Biochemist: The target is a HicB family antitoxin from a type II toxin-antitoxin system of Sphingomonadales, and the binder is a nanobody.

Target sequence: MLSYALRLSGRYDGMVIATIPDVPEARAIGRDDQEACEQALCALEAVLETYQAEGRAFPEPRATGSLTVTTTKYVTLAEA

Starting nanobody: QVQLQESGGGLVQAGGSLRLSCAASGSISGIFLMGWYRQAPGKEREQVAGIFSRGSIDYADSVKGRFTISRDNDTVYLQMNSLKPEDTAVYYCAADLPDPGNRRILTEYWGQGTQVTVSS

The two are predicted to dock like this:
Amino acid sequence: MLSYALRLSGRYDGMVIATIPDVPEARAIGRDDQEACEQALCALEAVLETYQAEGRAFPEPRATGSLTVTTTKYVTLAEA
Amino acid sequence: QVQLQESGGGLVQAGGSLRLSCAASGSISGIFLMGWYRQAPGKEREQVAGIFSRGSIDYADSVKGRFTISRDNDTVYLQMNSLKPEDTAVYYCAADLPDPGNRRILTEYWGQGTQVTVSS
């Protein structure tokens, strides 16, 4: 499992923006908080796939907050 | 496929004004958000202002009342008034576009940056 802090915006143009401070390339929108969170997981996994293809280390989860996004596709170095 | 070209930076005395422009070109249909970020030496890049496709605007507290963002088609402007030495930074234009495969995912494109220097 790999988890990162997730940030949600207020509504802009009827959409909620989800961002991941430790993975800034992962940006998503949804019509509400739940959809934005679901799409943030999709964005995270797409970005991490690119990191993996380029042989780059995944970002460290340094940011904190009440919301997180968790992927089960990858094993963290701490879990390995 | 998306190119952002900033212009309008330069050297100005404190209290002065500058206007930055950012022209987007390429595969730019459906830009969701355009905006400006800045990075001073030794500091983290920070958002300055953003304008959404339907006209919502957001500003950093440090520039409210002094900076105005506007958009004309695929060009975004940042009017910077009452400039202070702490506004000295490289200013970057950015644009978020929906991904073709999943329109809820945004791809962010960046310009090369333009230097703004405010002397006391």

Where does the nanobody sit?

Structural biologist: Its CDR2 meets the target's loop residues Y12 and D13, while CDR1 covers M15, I17 and I29. CDR3 runs along the target strand from R27 to I29 and reaches a helix bearing E35, Q39, C42 and A43. Numbering is sequential along each chain, with no antibody scheme. The structures and the changes in binding are all computed predictions, not measurements.

Biochemist: With that nanobody as the baseline, what does R54->G + N102->G + R104->N do?

Structural biologist: Predicted affinity falls sharply. In the baseline, binder R54 lies against target D13, N102 hydrogen-bonds to target Q39, and R104 forms a salt bridge with target E35. The variant has no reliable placement. Shortening all three side chains may remove too much interface, but no single edit can be blamed.

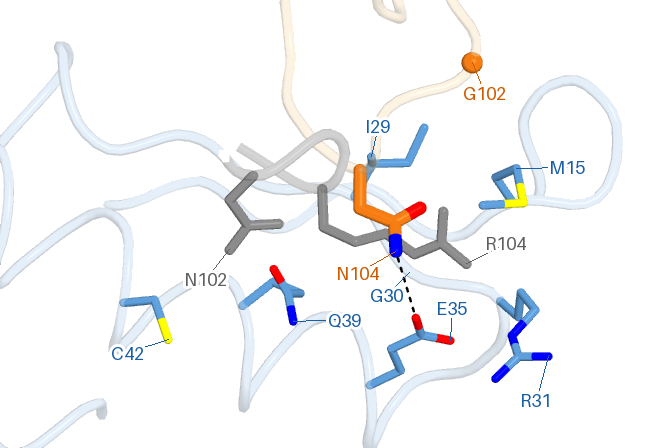
R104->N and N102->G near target I29, E35 and Q39, with old side chains in gray, new ones in orange and target residues in blue. In every panel, a dashed line is a polar contact in that particular model; the text counts only contacts that most of the models share.

Biochemist: What about R104->P alone?

Structural biologist: It is predicted to bind far worse, and its position on the target is uncertain. The backbone of binder R104 hydrogen-bonds to that of target I29. Proline lacks an amide hydrogen and restricts the backbone, so it probably disrupts this pairing, besides giving up the salt bridge.

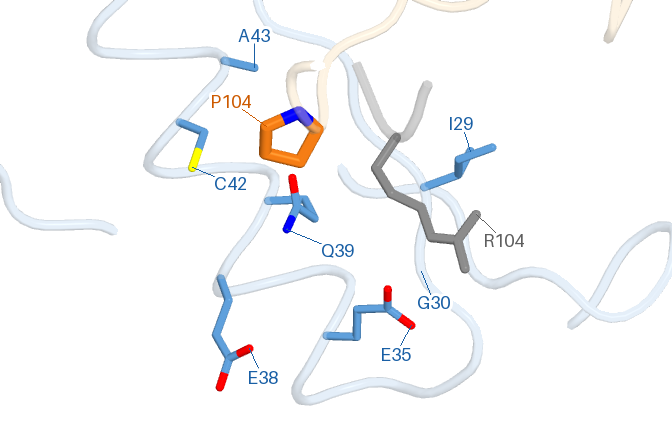
R104->P laid onto the baseline pose, near target I29, E35 and Q39.

Biochemist: And R54->L + D58->S + R104->Y?

Structural biologist: This variant is predicted to bind better and becomes the baseline. Binder L54 keeps the contacts with target D13, and S58 still touches target Y12, though without aspartate's hydrogen bond. Y104 retains the backbone pairing and rests against target I29 and Q39. It loses the salt bridge to E35, but also removes a positive charge near target R31. That relief may help, although the edits are not separated here.

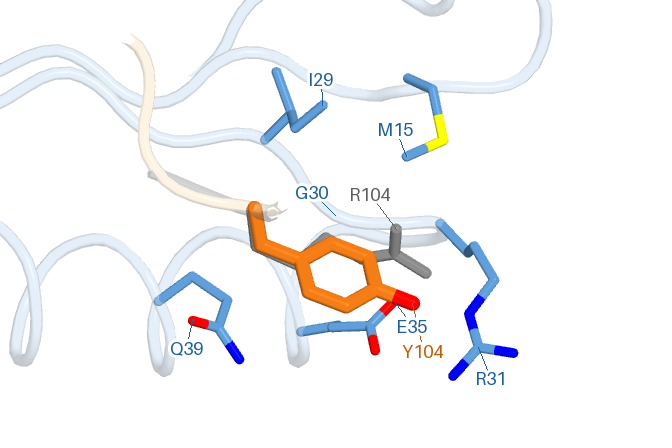
R104->Y among target I29, R31, E35 and Q39.

Biochemist: How does M34->V + I57->T + E108->Q fare on top of that?

Structural biologist: The modelled interaction gets stronger, so these edits carry forward too. Binder position 34 has no consistent target contact before or after, and 57 only grazes target Y12. Q108 still leans on target R27 but loses the salt bridge, and binder S56 loses a hydrogen bond to the backbone of target D13. The contacts do not explain the gain.

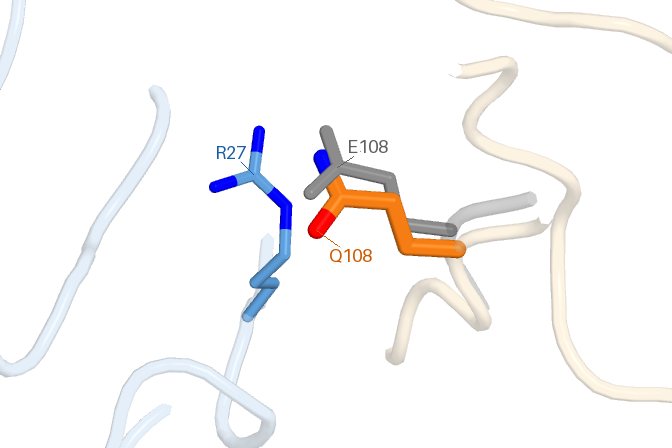
E108->Q beside target R27.

Biochemist: What happens with F52->L + L54->F + L106->N?

Structural biologist: It scores far below the baseline, with no dependable pose. Binder F52 normally covers target Y12, D13 and I17, L54 touches D13, and L106 lies across target R27 and I29. A smaller residue at 52 and a polar one at 106 could both weaken nonpolar packing.

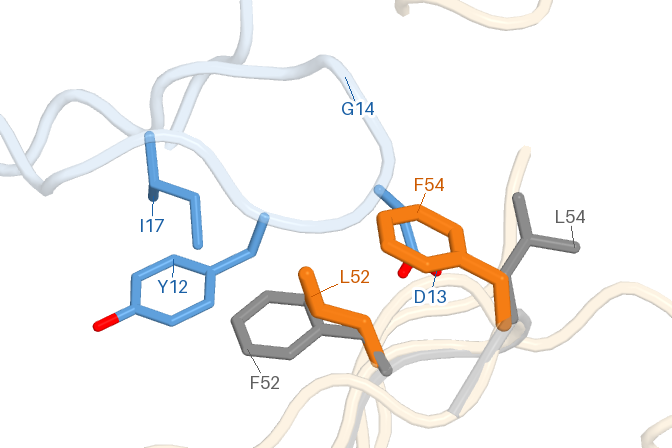
F52->L and L54->F overlaid on the baseline pose, near target Y12, D13 and I17.

Biochemist: And with F52->L + S53->P + I105->F?

Structural biologist: Predicted affinity drops steeply, and the new contacts cannot be trusted. Besides losing the ring at 52, the binder loses the S53 hydroxyl that bonds to target D13. I105 fits against target C42 and A43 on the helix, where phenylalanine may be too bulky. Any of these could contribute.

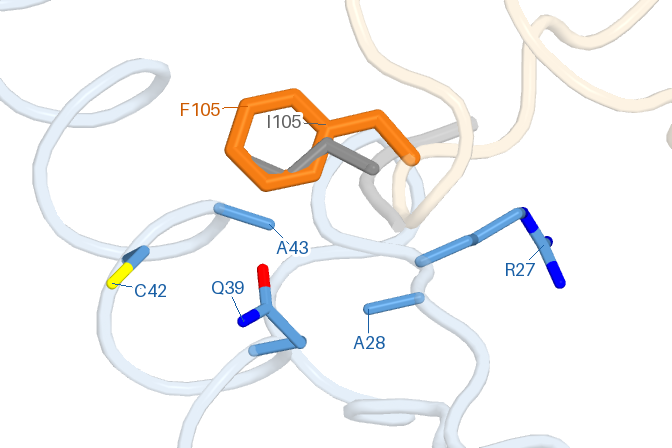
I105->F near target A28, C42 and A43.

Biochemist: What does L106->Y do by itself?

Structural biologist: It is expected to reduce affinity greatly. Binder L106 pairs its backbone with target R27 while its side chain nestles against R27 and I29. With tyrosine, no convincing arrangement emerges, which suggests that a large, rigid ring fits poorly beside the paired strands.

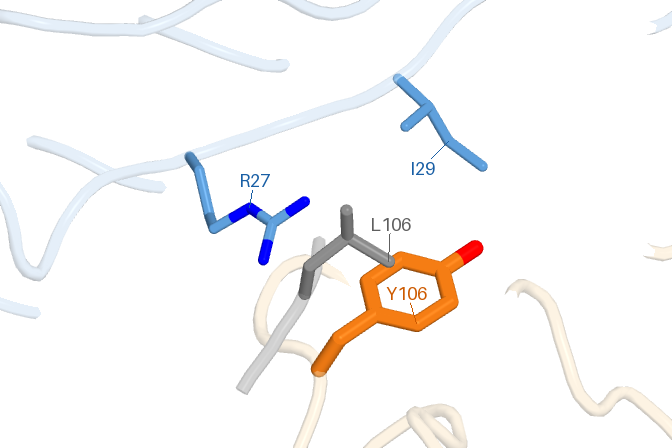
L106->Y beside target R27 and I29.

Biochemist: How about S56->N + T57->S + L106->F?

Structural biologist: The modelled interaction gets much weaker, and the pose is unresolved. In the baseline, binder S56 touches target Y12 and hydrogen-bonds to D13, while T57 is peripheral. Given the tyrosine result, I suspect the ring at 106, though the CDR2 edits may share the cost.

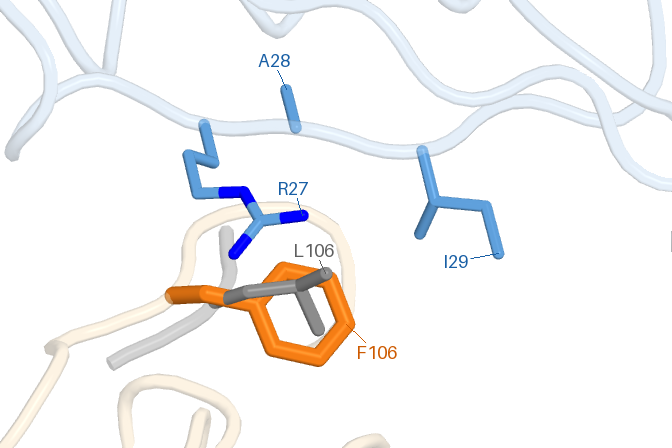
L106->F beside target R27, A28 and I29.

Biochemist: What comes of F32->H + L33->I + Y104->V?

Structural biologist: It is predicted to bind much worse and cannot be placed reliably. Binder F32 sits on the hydrophobic patch of target M15, I17 and I29, which probably suits polar histidine less well. Valine may not span target I29, E35 and Q39 as Y104 does in this baseline. Binder L33 only brushes the target to begin with.

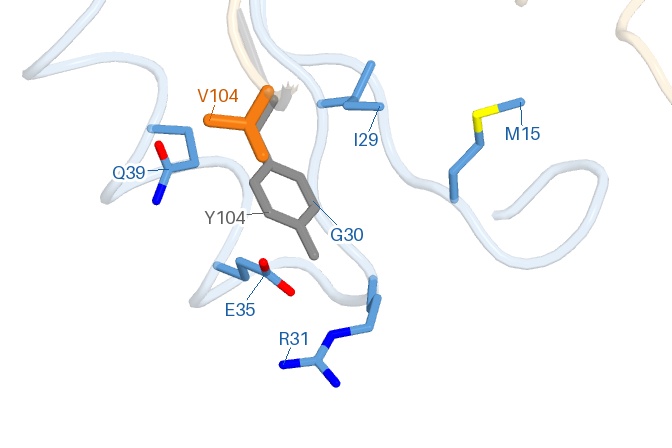
Y104->V near target I29, E35 and Q39.

Biochemist: What about F52->L on its own?

Structural biologist: Predicted affinity falls a long way. Binder L52 still touches target Y12 and D13 but no longer reaches I17, and binder S53 loses its side-chain hydrogen bond to D13. The phenyl ring seems to bridge the target's loop and strand. This edit could therefore account for much of the loss in both earlier variants containing it.

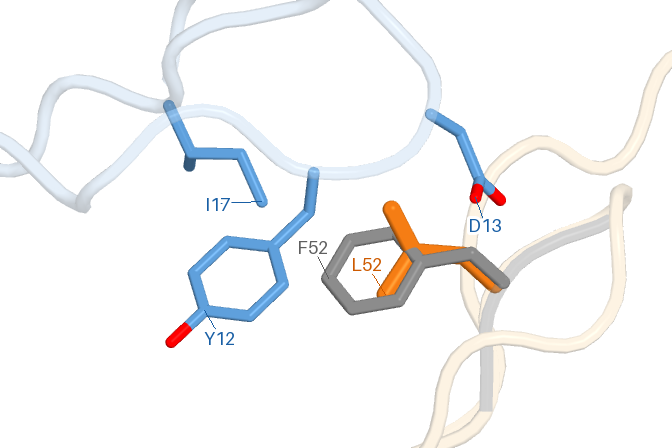
F52->L among target Y12, D13 and I17.

Biochemist: And Q108->Y?

Structural biologist: That scores far below the baseline. Both glutamine and tyrosine lie against target R27, so the contacts offer no clear reason. A slim, flexible side chain may simply fit there better than a ring.

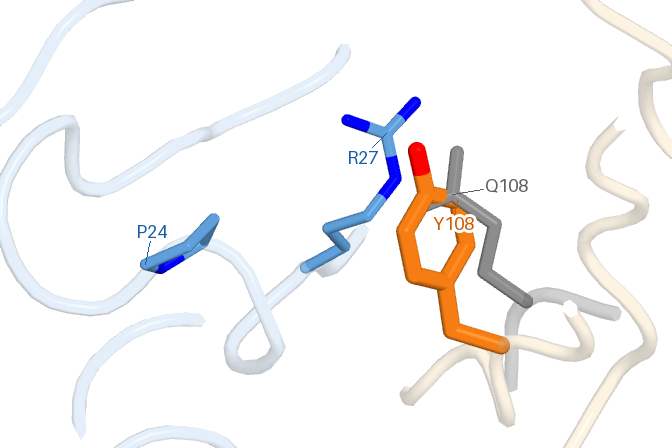
Q108->Y near target P24 and R27.

Biochemist: How does F52->W compare with the baseline?

Structural biologist: It is predicted to bind worse, though the loss is smaller than with leucine. Tryptophan keeps contact with target Y12, D13 and I17, but binder S53 again loses its side-chain bond to D13. Perhaps the larger ring preserves the reach while nudging CDR2 out of its best fit.

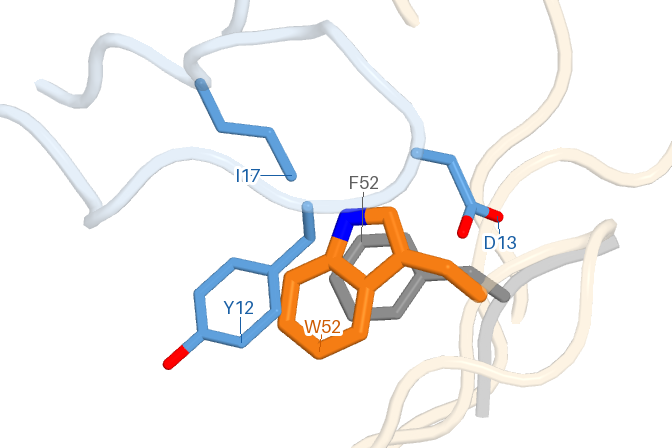
F52->W among target Y12, D13 and I17.

Biochemist: What is the effect of L54->F + R103->T + Q108->F?

Structural biologist: The modelled interaction weakens greatly, leaving no trustworthy pose. In the baseline, binder L54 touches target D13, R103 hardly reaches target I29, and Q108 rests on target R27. The ring at 108 is a plausible cause, since tyrosine there is costly alone, but this variant does not isolate it.

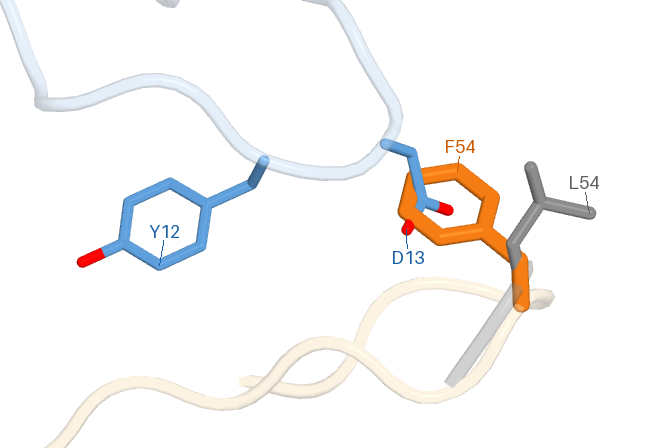
L54->F superimposed on the baseline pose, near target Y12 and D13.

Biochemist: And F32->Y + F52->Y + S56->N?

Structural biologist: These edits are expected to reduce affinity. Binder Y32 gains a hydrogen bond to the backbone of target Y12 and touches D13 and I17, but leaves M15 and I29. Y52 loses contact with target D13, N56 keeps serine's contacts, and binder L106 now reaches target I17. The new contacts may not repay the poorer coverage of the hydrophobic patch.

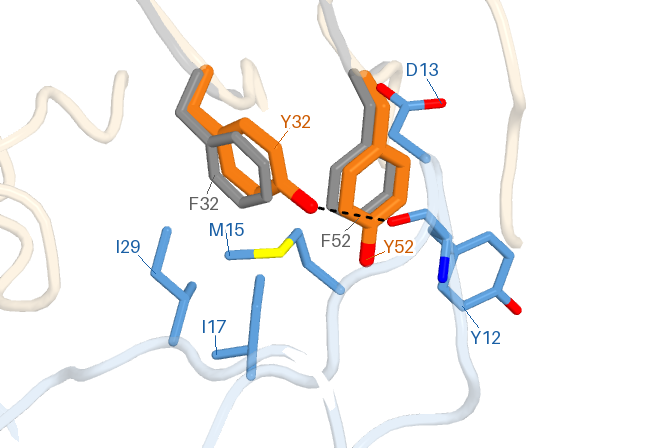
F32->Y and F52->Y with target Y12, D13, M15, I17 and I29.

Biochemist: What does N102->E do?

Structural biologist: Predicted affinity falls. Binder N102 hydrogen-bonds to target Q39, whereas glutamate makes no lasting contact. It is longer, cannot donate a hydrogen bond from its side chain, and brings a negative charge toward a helix that is already acidic, any of which could matter.

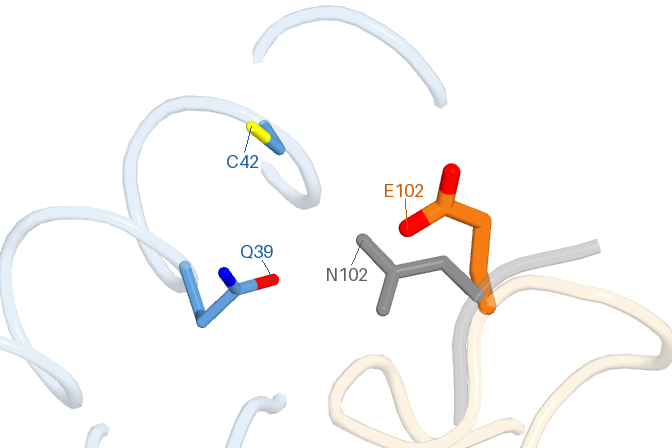
N102->E near target Q39 and C42.

Biochemist: How about F52->M + T57->M + Y104->R?

Structural biologist: It scores below the baseline. Like leucine, binder M52 misses target I17, and the S53 side-chain bond to target D13 disappears. Position 57 stays marginal. R104 restores the salt bridge to target E35 and touches M15, but puts its charge near R31 again. Those added contacts evidently do not offset the combined cost.

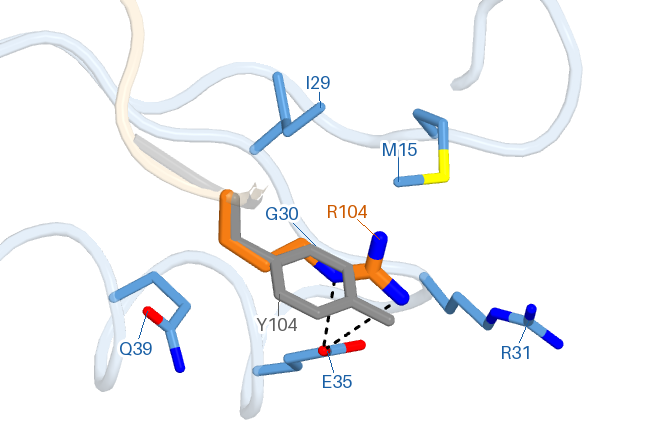
Y104->R among target M15, I29, R31, E35 and Q39.

Biochemist: What happens with L54->R, back to the starting residue?

Structural biologist: Predicted affinity is about unchanged, and the baseline keeps leucine. Either residue lies against target D13 and bonds to it through the backbone. This suggests that the earlier gain from R54->L + D58->S + R104->Y comes mainly from position 58, 104 or both.

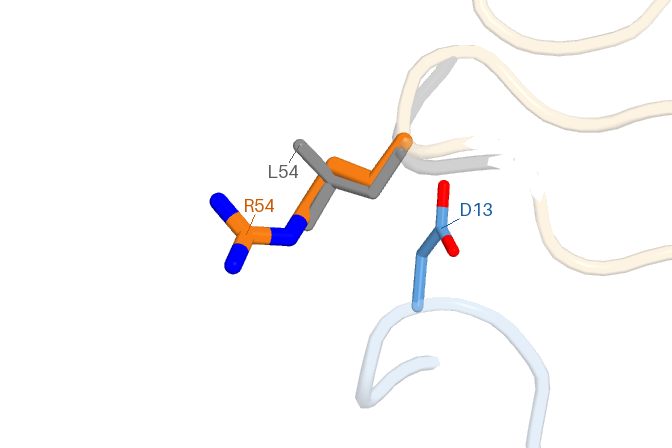
L54->R beside target D13.

Biochemist: And P98->K?

Structural biologist: It is expected to enhance affinity, and it joins the baseline. Binder P98 has no consistent target contact, and lysine only skims target I29. Over in CDR2, S56 regains its hydrogen bond to the backbone of target D13, while S53 loses its side-chain bond to that residue. The benefit may be indirect, perhaps from freeing the CDR3 backbone. It also suggests that losing the S53 bond is not enough to explain the results at position 52.

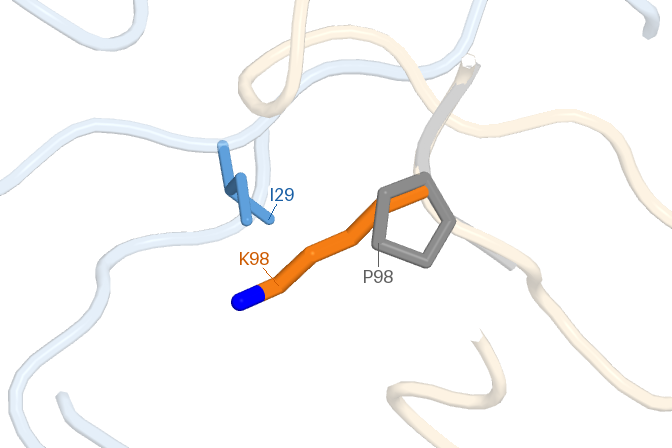
P98->K near target I29.

Biochemist: Which design comes out best overall?

Structural biologist: The one carrying M34->V + R54->L + I57->T + D58->S + P98->K + R104->Y + E108->Q. It is predicted to bind far better than the starting nanobody, and its interface is modelled with confidence.

Final nanobody: QVQLQESGGGLVQAGGSLRLSCAASGSISGIFLVGWYRQAPGKEREQVAGIFSLGSTSYADSVKGRFTISRDNDTVYLQMNSLKPEDTAVYYCAADLKDPGNRYILTQYWGQGTQVTVSS

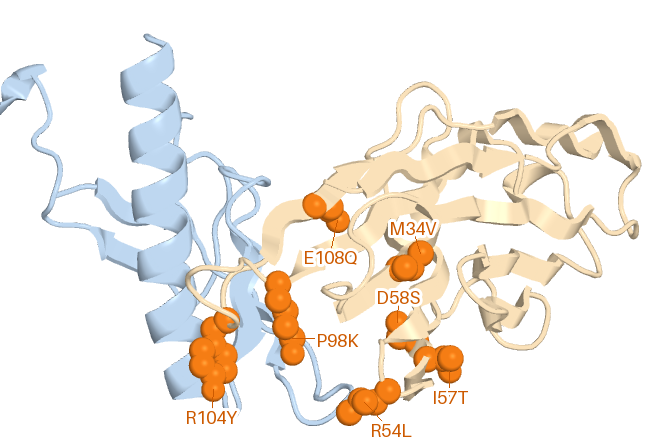
The whole final complex, with the target in pale blue, the binder in pale orange and side chains that differ from the start as orange spheres.

Biochemist: So what does this target want from a binder?

Structural biologist: The predictions favor phenylalanine at binder position 52, spanning target Y12, D13 and I17, and a CDR3 whose backbone pairs with target I29 and R27 through positions 104 and 106. They prefer leucine at 106, asparagine at 102 to bond with target Q39, and lysine over proline at 98.

Other preferences rest on combined edits and are less certain: F32 on the hydrophobic patch, I105 against the helix, tyrosine at 104, serine at 58 and glutamine at 108. Binder residues 53, 54 and 56 hold target D13 largely through backbone bonds, with leucine or arginine equally acceptable at 54. Binder D96 keeps its salt bridge to target R27, though no variant tests it.

The predictions argue against proline at 104, aromatic rings at 106 or 108, glutamate at 102, and either leucine or tryptophan at 52. Overall, they favor closely fitting side chains around intact backbone hydrogen bonds over added bulk or extra salt bridges.